The target is a DUF3888 domain-containing protein from Planococcaceae.

Target sequence: MRKIIFIFCMLLLPTDAHGILPKGTKENLLEDATKTNATERITRELLIEEAFLRSMSGEISNSIKDYYGEIWLYFLPRITKVTKNEAEDNFDVTVQVVTYQRAIMPPYGLETVTFRIPGYKVLNFQHKEIKEGDLPEDEFNLDVK

Starting binder sequence: SRRELLKAFRKKAKELMKQLEELFKEFGDPDSKEKKEKYFIEIDKEIQEEFDEYVREKRLKNQ

Computed backbone of the complex, before any changes:
């Protein structure tokens, strides 16, 4: 019924560095568990980011339209900052996107937008013109070297 | 590479928009400039969604 027991046992092993386990076996089990947990956390974070960004598509598009005065499209969305405002019980979320007017062709805009959540008020909008060579490729390239 | 992928999707978008222009030439333009522009925007949206999905799937697989 409970996979939680395995998690507790693994947590005890890393936090107690005194080596109760047999030599060699302990090191292999710890290394494998560490790699698995890191991968699962990264995958969960990527899925949460994707779900959030998809839920925000209207607000992102509207902020871009307000800036240009006409419809521009975007791709390569990402979250660059999340701040929790404890006193006001809300969040400030900064999203960055690359905008284009037609057929994913330059000129490109790099738009950095901060939303207050809940309510989705735009607190800040920053625009920078970028070229194809400046697309944020390396920040989102998951082919780790 | 992502740049090669971007070029492929850009080419696909241009080809679809060219086909749409040919259809308008043969069968007439929509009633207004805004309606005509909406057809091009829909092509861009579909291509952009496909591109973004492909990029995100690659990010997830590399975990």

All structures and binding effects here are computed predictions, presumably reasonable guesses, and none has been measured.

The predicted verdict on F40H in the binder is that binding worsens. The binder's Phe40, on helix 2, lies against the target's Arg102, and histidine may offer that side chain a poorer surface, being smaller and more polar. The mutant has no reliable pose to check this against, and Phe40 stays.

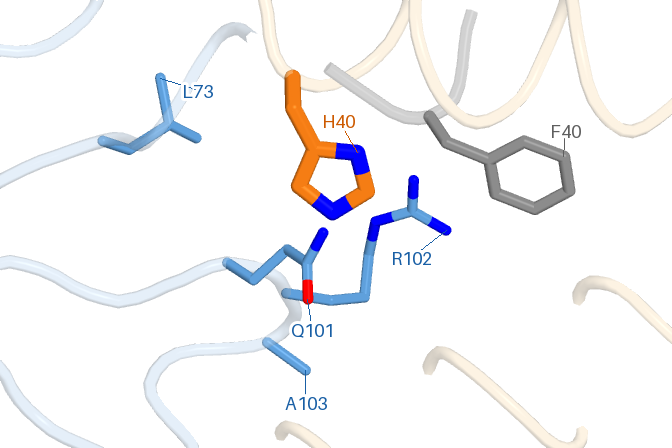
F40H laid onto the earlier pose near target Gln101, Arg102 and Ala103, with the old side chain gray, the new one orange and target residues blue. These views use one predicted model apiece and draw its polar contacts as dashes; a bond that most other predictions lack is treated as absent in the text.

Taken on its own, R10Q appears to favor binding in the model, and it is kept. Like the arginine, this helix 1 glutamine hydrogen bonds to the target's Ile104 backbone and Tyr108 and touches Met105. It gives up a salt bridge to target Glu132 but adds packing against Ile104 as the binder shifts. A shorter, neutral side chain seems to fit this loop better.

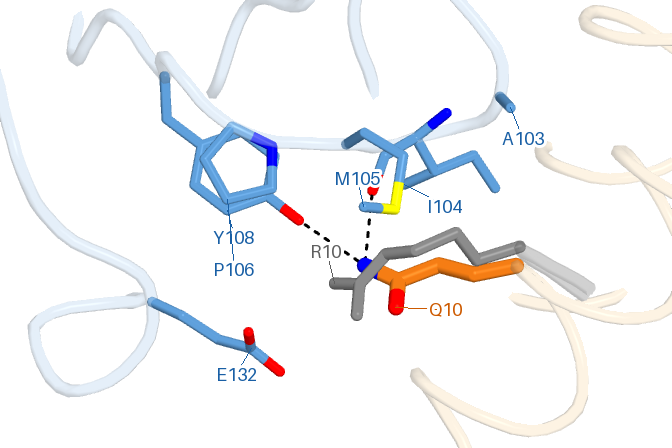
R10Q with target Ile104, Met105, Tyr108 and Glu132.

Against the best design so far, R3K/Q48Y/D52E/R59L is predicted to be far worse, with no dependable pose. Binder residues 3 and 59 were only grazing the target, whereas Gln48 and Asp52 hydrogen bonded to the backbone at target Tyr74 and Leu76. Larger side chains may not fit there, though the four mutations cannot be separated.

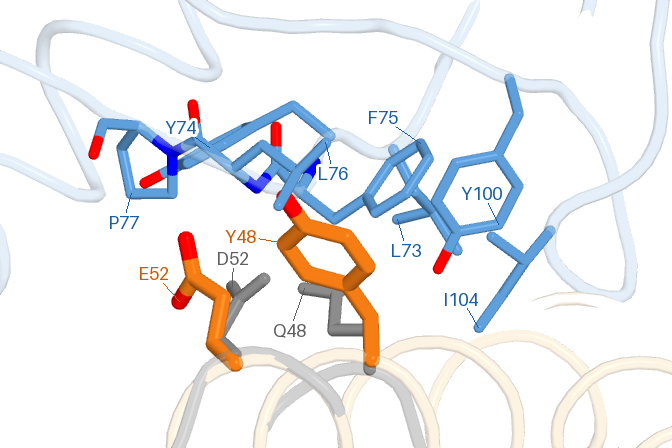
Q48Y/D52E laid onto the earlier pose near target Tyr74, Phe75, Leu76 and Tyr100.

As a variant of the best design so far, K7R/K14Q/Q48Y is expected to be a much weaker binder, and its placement is uncertain. Arginine could in principle keep binder Lys7's salt bridge to target Glu132, and binder Lys14 had little contact to lose. That makes the bulky tyrosine at 48 the main suspect, without proving it.

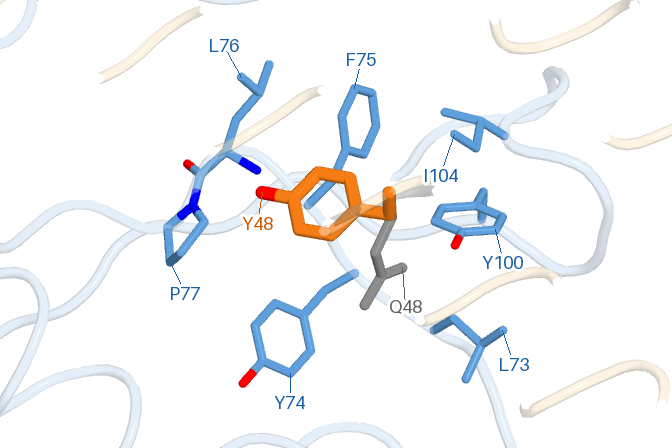
Q48Y laid onto the earlier pose near target Phe75, Tyr100 and Ile104.

With R2L/K7P/D44Y/Q48M, predicted binding worsens and no trustworthy pose emerges. The binder's Asp44 paired with target Arg102 and hydrogen bonded to the Ala103 backbone, and tyrosine cannot replace that charge. Proline at 7 removes another salt bridge and may also distort helix 1.

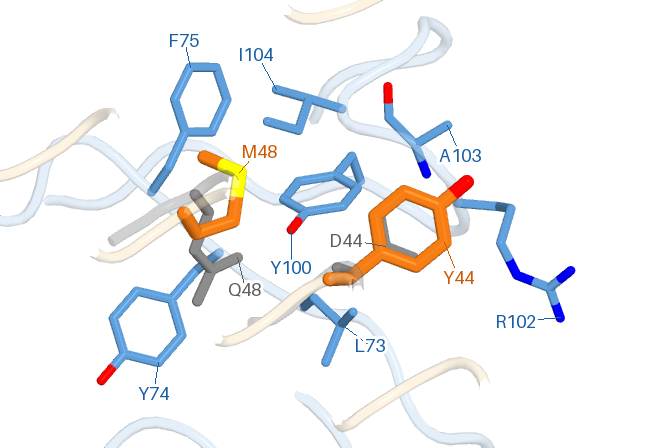
D44Y/Q48M laid onto the earlier pose near target Tyr100, Arg102 and Ala103.

Taken together, A13V/D52N/L60E appears to disfavor binding, and the model cannot place it reliably. Valine adds bulk where binder Ala13 meets target Ala103, asparagine neutralizes the group bonded to target Leu76's backbone, and glutamate puts a charge where binder Leu60 rested on target Thr43 and Leu46. Any of these could be responsible.

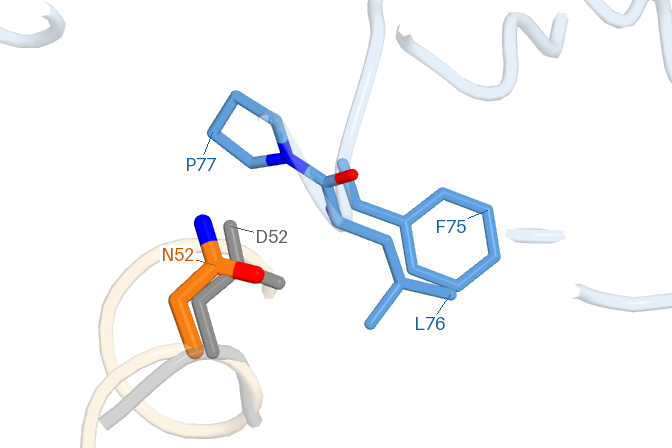
D52N laid onto the earlier pose near target Phe75, Leu76 and Pro77.

Compared with the best design so far, Q10R/K33E/F40K is predicted to be far worse, again without a credible pose. Binder Lys33 had no lasting target contact. The likelier problems are undoing the helpful glutamine at 10 and replacing the ring at 40 with a positive charge beside target Arg102.

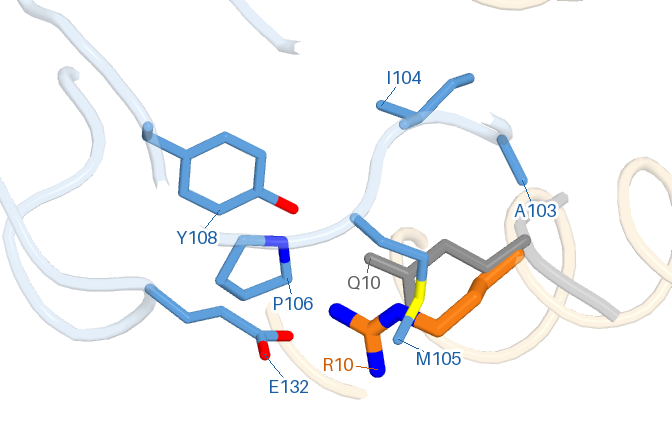
Q10R laid onto the earlier pose near target Ile104, Tyr108 and Glu132.

The E37W mutant is expected to be a weaker binder than the best design so far. Glu37, on binder helix 2, forms a salt bridge with target Arg102, which tryptophan cannot make. That loss is a plausible cause, but the mutant's pose is too uncertain to say more.

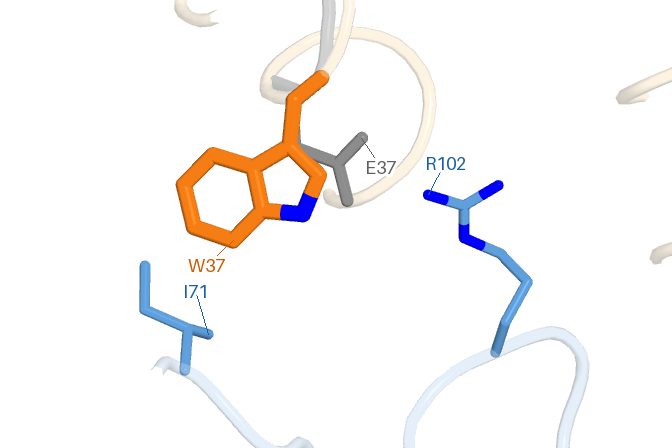
E37W laid onto the earlier pose near target Ile71 and Arg102.

The computed verdict on Q48A is that binding improves greatly, so it is carried forward. The binder's Gln48 hydrogen bonded to target Tyr100 and the Tyr74 backbone, while alanine only brushes those residues. However, the binder resettles, its Asp44 gaining a backbone hydrogen bond to target Tyr100 and its Arg59 packing against target Leu46. A small residue probably lets helix 2 seat better, which also fits the poor showing of the mutants with tyrosine or methionine here.

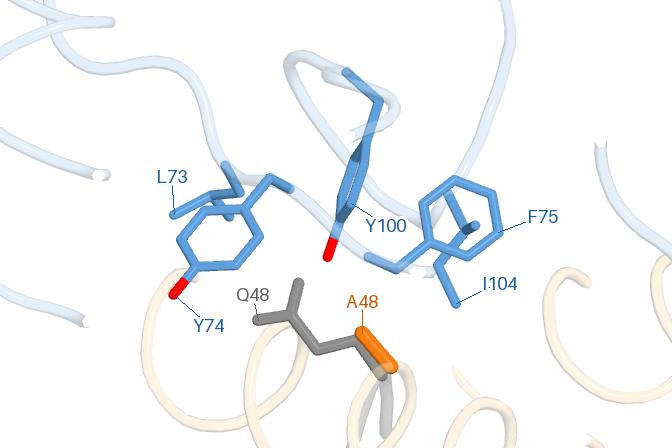
Q48A with target Tyr74, Phe75, Tyr100 and Ile104.

By itself, E37F appears to disfavor binding in the model. The salt bridge to target Arg102 goes, and the ring only skims target Ile71. New contact between binder Ala48 and target Ile104 does not compensate. As with tryptophan, an aromatic seems a poor trade for this charge pair.

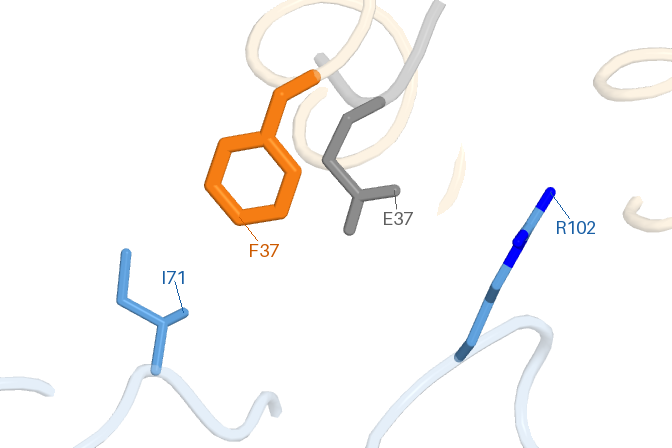
E37F with target Ile71 and Arg102.

Next to the best design so far, R3V/L6Y/E37S/K58G is predicted to be far worse. Binder residue 6 swaps target Phe140 for Leu135, while 3, 37 and 58 are left without steady partners. Target Arg102 loses both the salt bridge and its packing with binder Phe40, and glycine may loosen helix 2. The damage could well be cumulative.

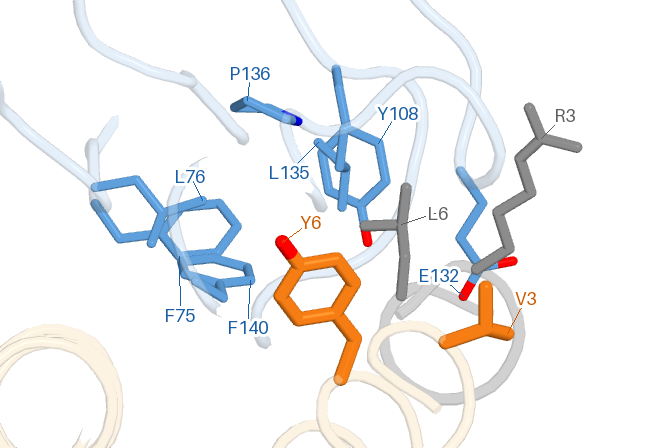
R3V/L6Y with target Glu132, Leu135 and Phe140.

As a variant of the best design so far, F9Q/M17R/I41Q is predicted to be a stronger binder, and all three mutations are kept. The pose shifts: binder Gln41 meets target Leu73 instead of Ile71, Gln9 just reaches target Ile104, and the binder's Arg2 and Leu6 pick up target Asp138 and Phe75, respectively. Yet binder Arg17 sits near the like-charged target Arg102, which loses its contacts with binder Glu37 and Phe40. The contacts don't clearly explain the gain, but those two interactions are evidently dispensable in this pose.

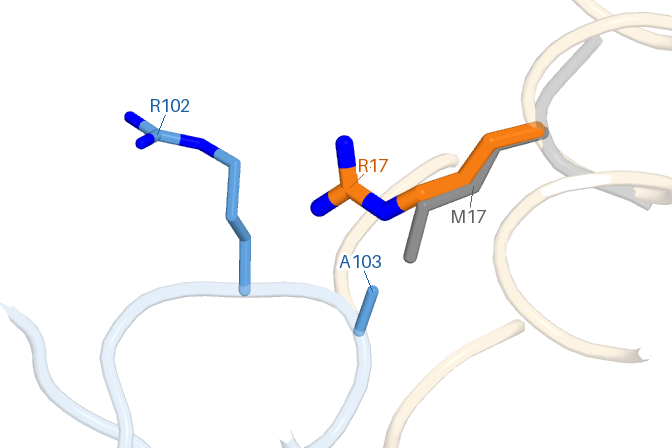
M17R near target Arg102 and Ala103, with the old binder laid onto the new pose.

With F27L, predicted binding holds about steady, and the mutation is not adopted. Phe27, on binder helix 1, hardly reaches target Ile4 and leucine makes no lasting contact, so little is at stake.

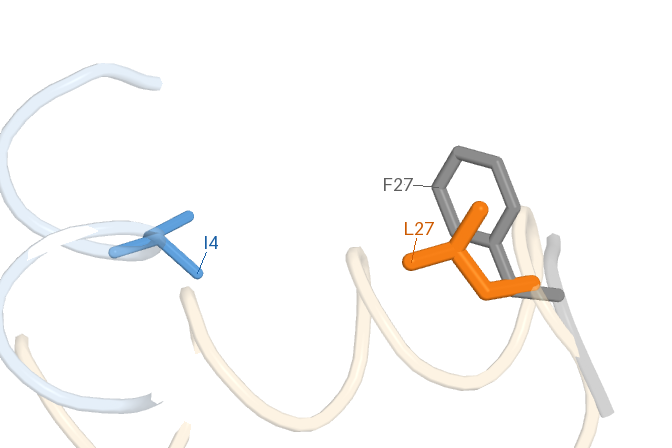
F27L with target Ile4.

As a set, R2F/K14I/I47A/R56F appears to favor binding in the model and becomes the best design so far. Binder Phe2 trades polar contacts with target Pro136 and Asp138 for packing against Leu76, Leu135, Glu137 and Leu142. Binder Phe56 gives up a salt bridge to target Glu50, escapes the nearby positive charge of Arg54, and lies against Leu46, Leu47 and Glu50. The binder's Ile14 and Ala47 make only light contact in the shifted pose. Covering leucines with two rings is a likely explanation, though neither is tested alone.

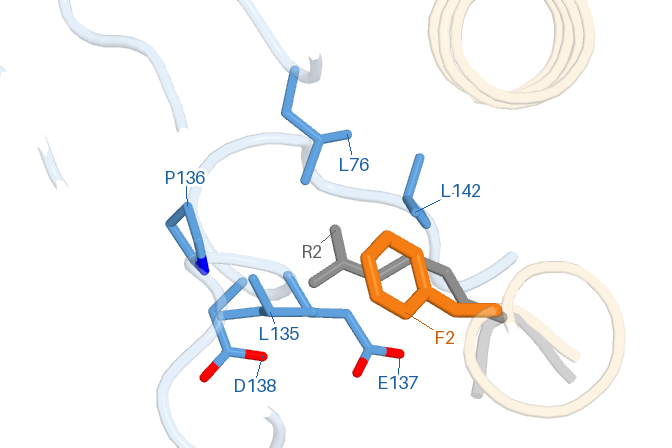
R2F with target Leu76, Leu135, Glu137 and Leu142.

Relative to the best design so far, F2A/Q10N/D52A is predicted to be far worse. The binder moves, and neither alanine holds on to the target, so the ring's packing at 2 and the bond from 52 to target Leu76's backbone both vanish. Binder Asn10 bonds to the target's Ala103 backbone instead of Ile104 and Tyr108, perhaps because it is too short. Each loss may contribute.

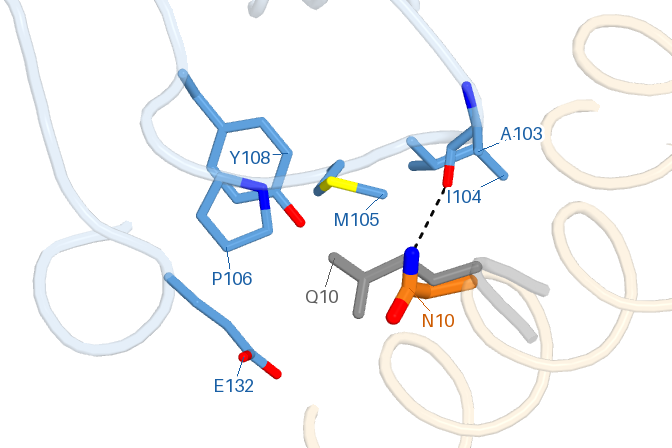
Q10N with target Ala103, Ile104 and Tyr108.

The K45Q mutant is expected to bind about as well as the best design so far, and Lys45 stays. Both side chains only brush target Leu73 and Tyr100, so the charge at this helix 2 position seems unimportant.

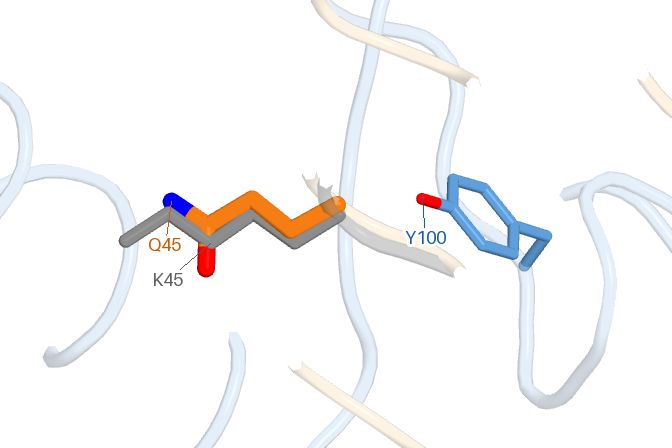
K45Q with target Tyr100.

The predicted verdict on R3M is that binding is roughly unchanged, and it is not kept. Methionine packs against target Glu132 where arginine bonded to its backbone. Binder Gln10 gains a hydrogen bond to that glutamate while binder Leu6 loses touch with it, and the exchanges seem to cancel.

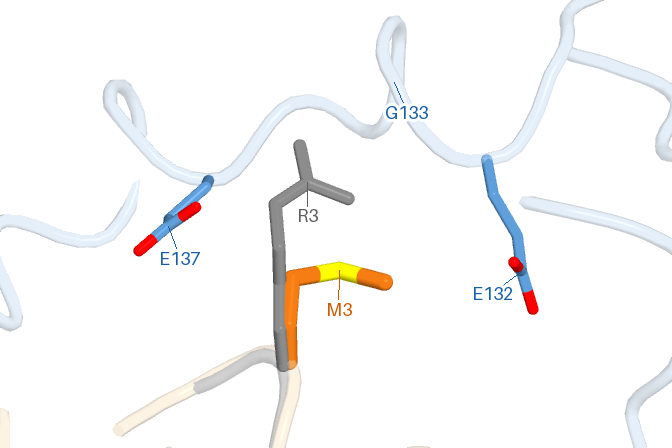
R3M with target Glu132, Gly133 and Glu137.

The best design overall carries R2F/F9Q/R10Q/K14I/M17R/I41Q/I47A/Q48A/R56F. It is predicted to bind far better than the start, with a confidently modelled interface.

Final binder sequence: SFRELLKAQQKKAIELRKQLEELFKEFGDPDSKEKKEKYFQEIDKEAAEEFDEYVFEKRLKNQ

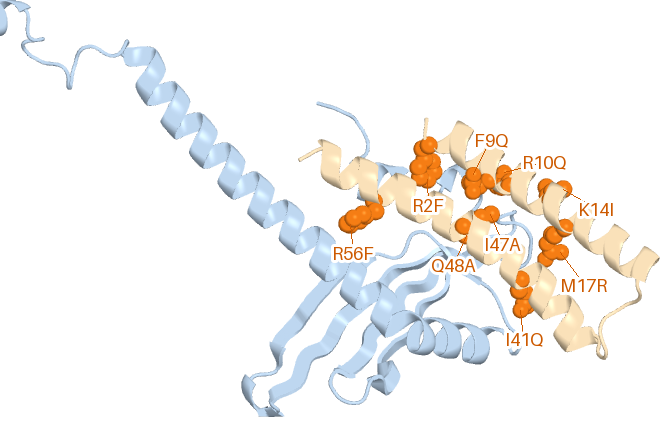
The final complex, with the target pale blue, the binder pale orange and side chains that differ from the start as orange spheres.

For this target, the predictions favor a very small side chain at binder position 48, facing target Tyr100 and Ile104, and glutamine at 10, bonding to the target's Ile104 backbone and Tyr108. These two have support from single mutations. With evidence only from combined mutants, they also favor aromatics at 2 and 56 over the target's leucine patches, and aspartates at 44 and 52 bonding to the backbone of target Ala103 and Leu76. The binder's Leu6, Phe51, Val55 and Leu60 supply further hydrophobic packing, while 3, 27 and 45 tolerate the single swaps tried.

The predictions argue against bulk at binder position 48, arginine or possibly asparagine at 10, and stripping 2 and 52 down to alanine. Aromatics at 37 and histidine at 40 also fare poorly in poses where those positions meet target Arg102. A salt bridge or hydrogen bond is not automatically worth keeping, since each predicted improvement gives up at least one, apparently for a better overall fit.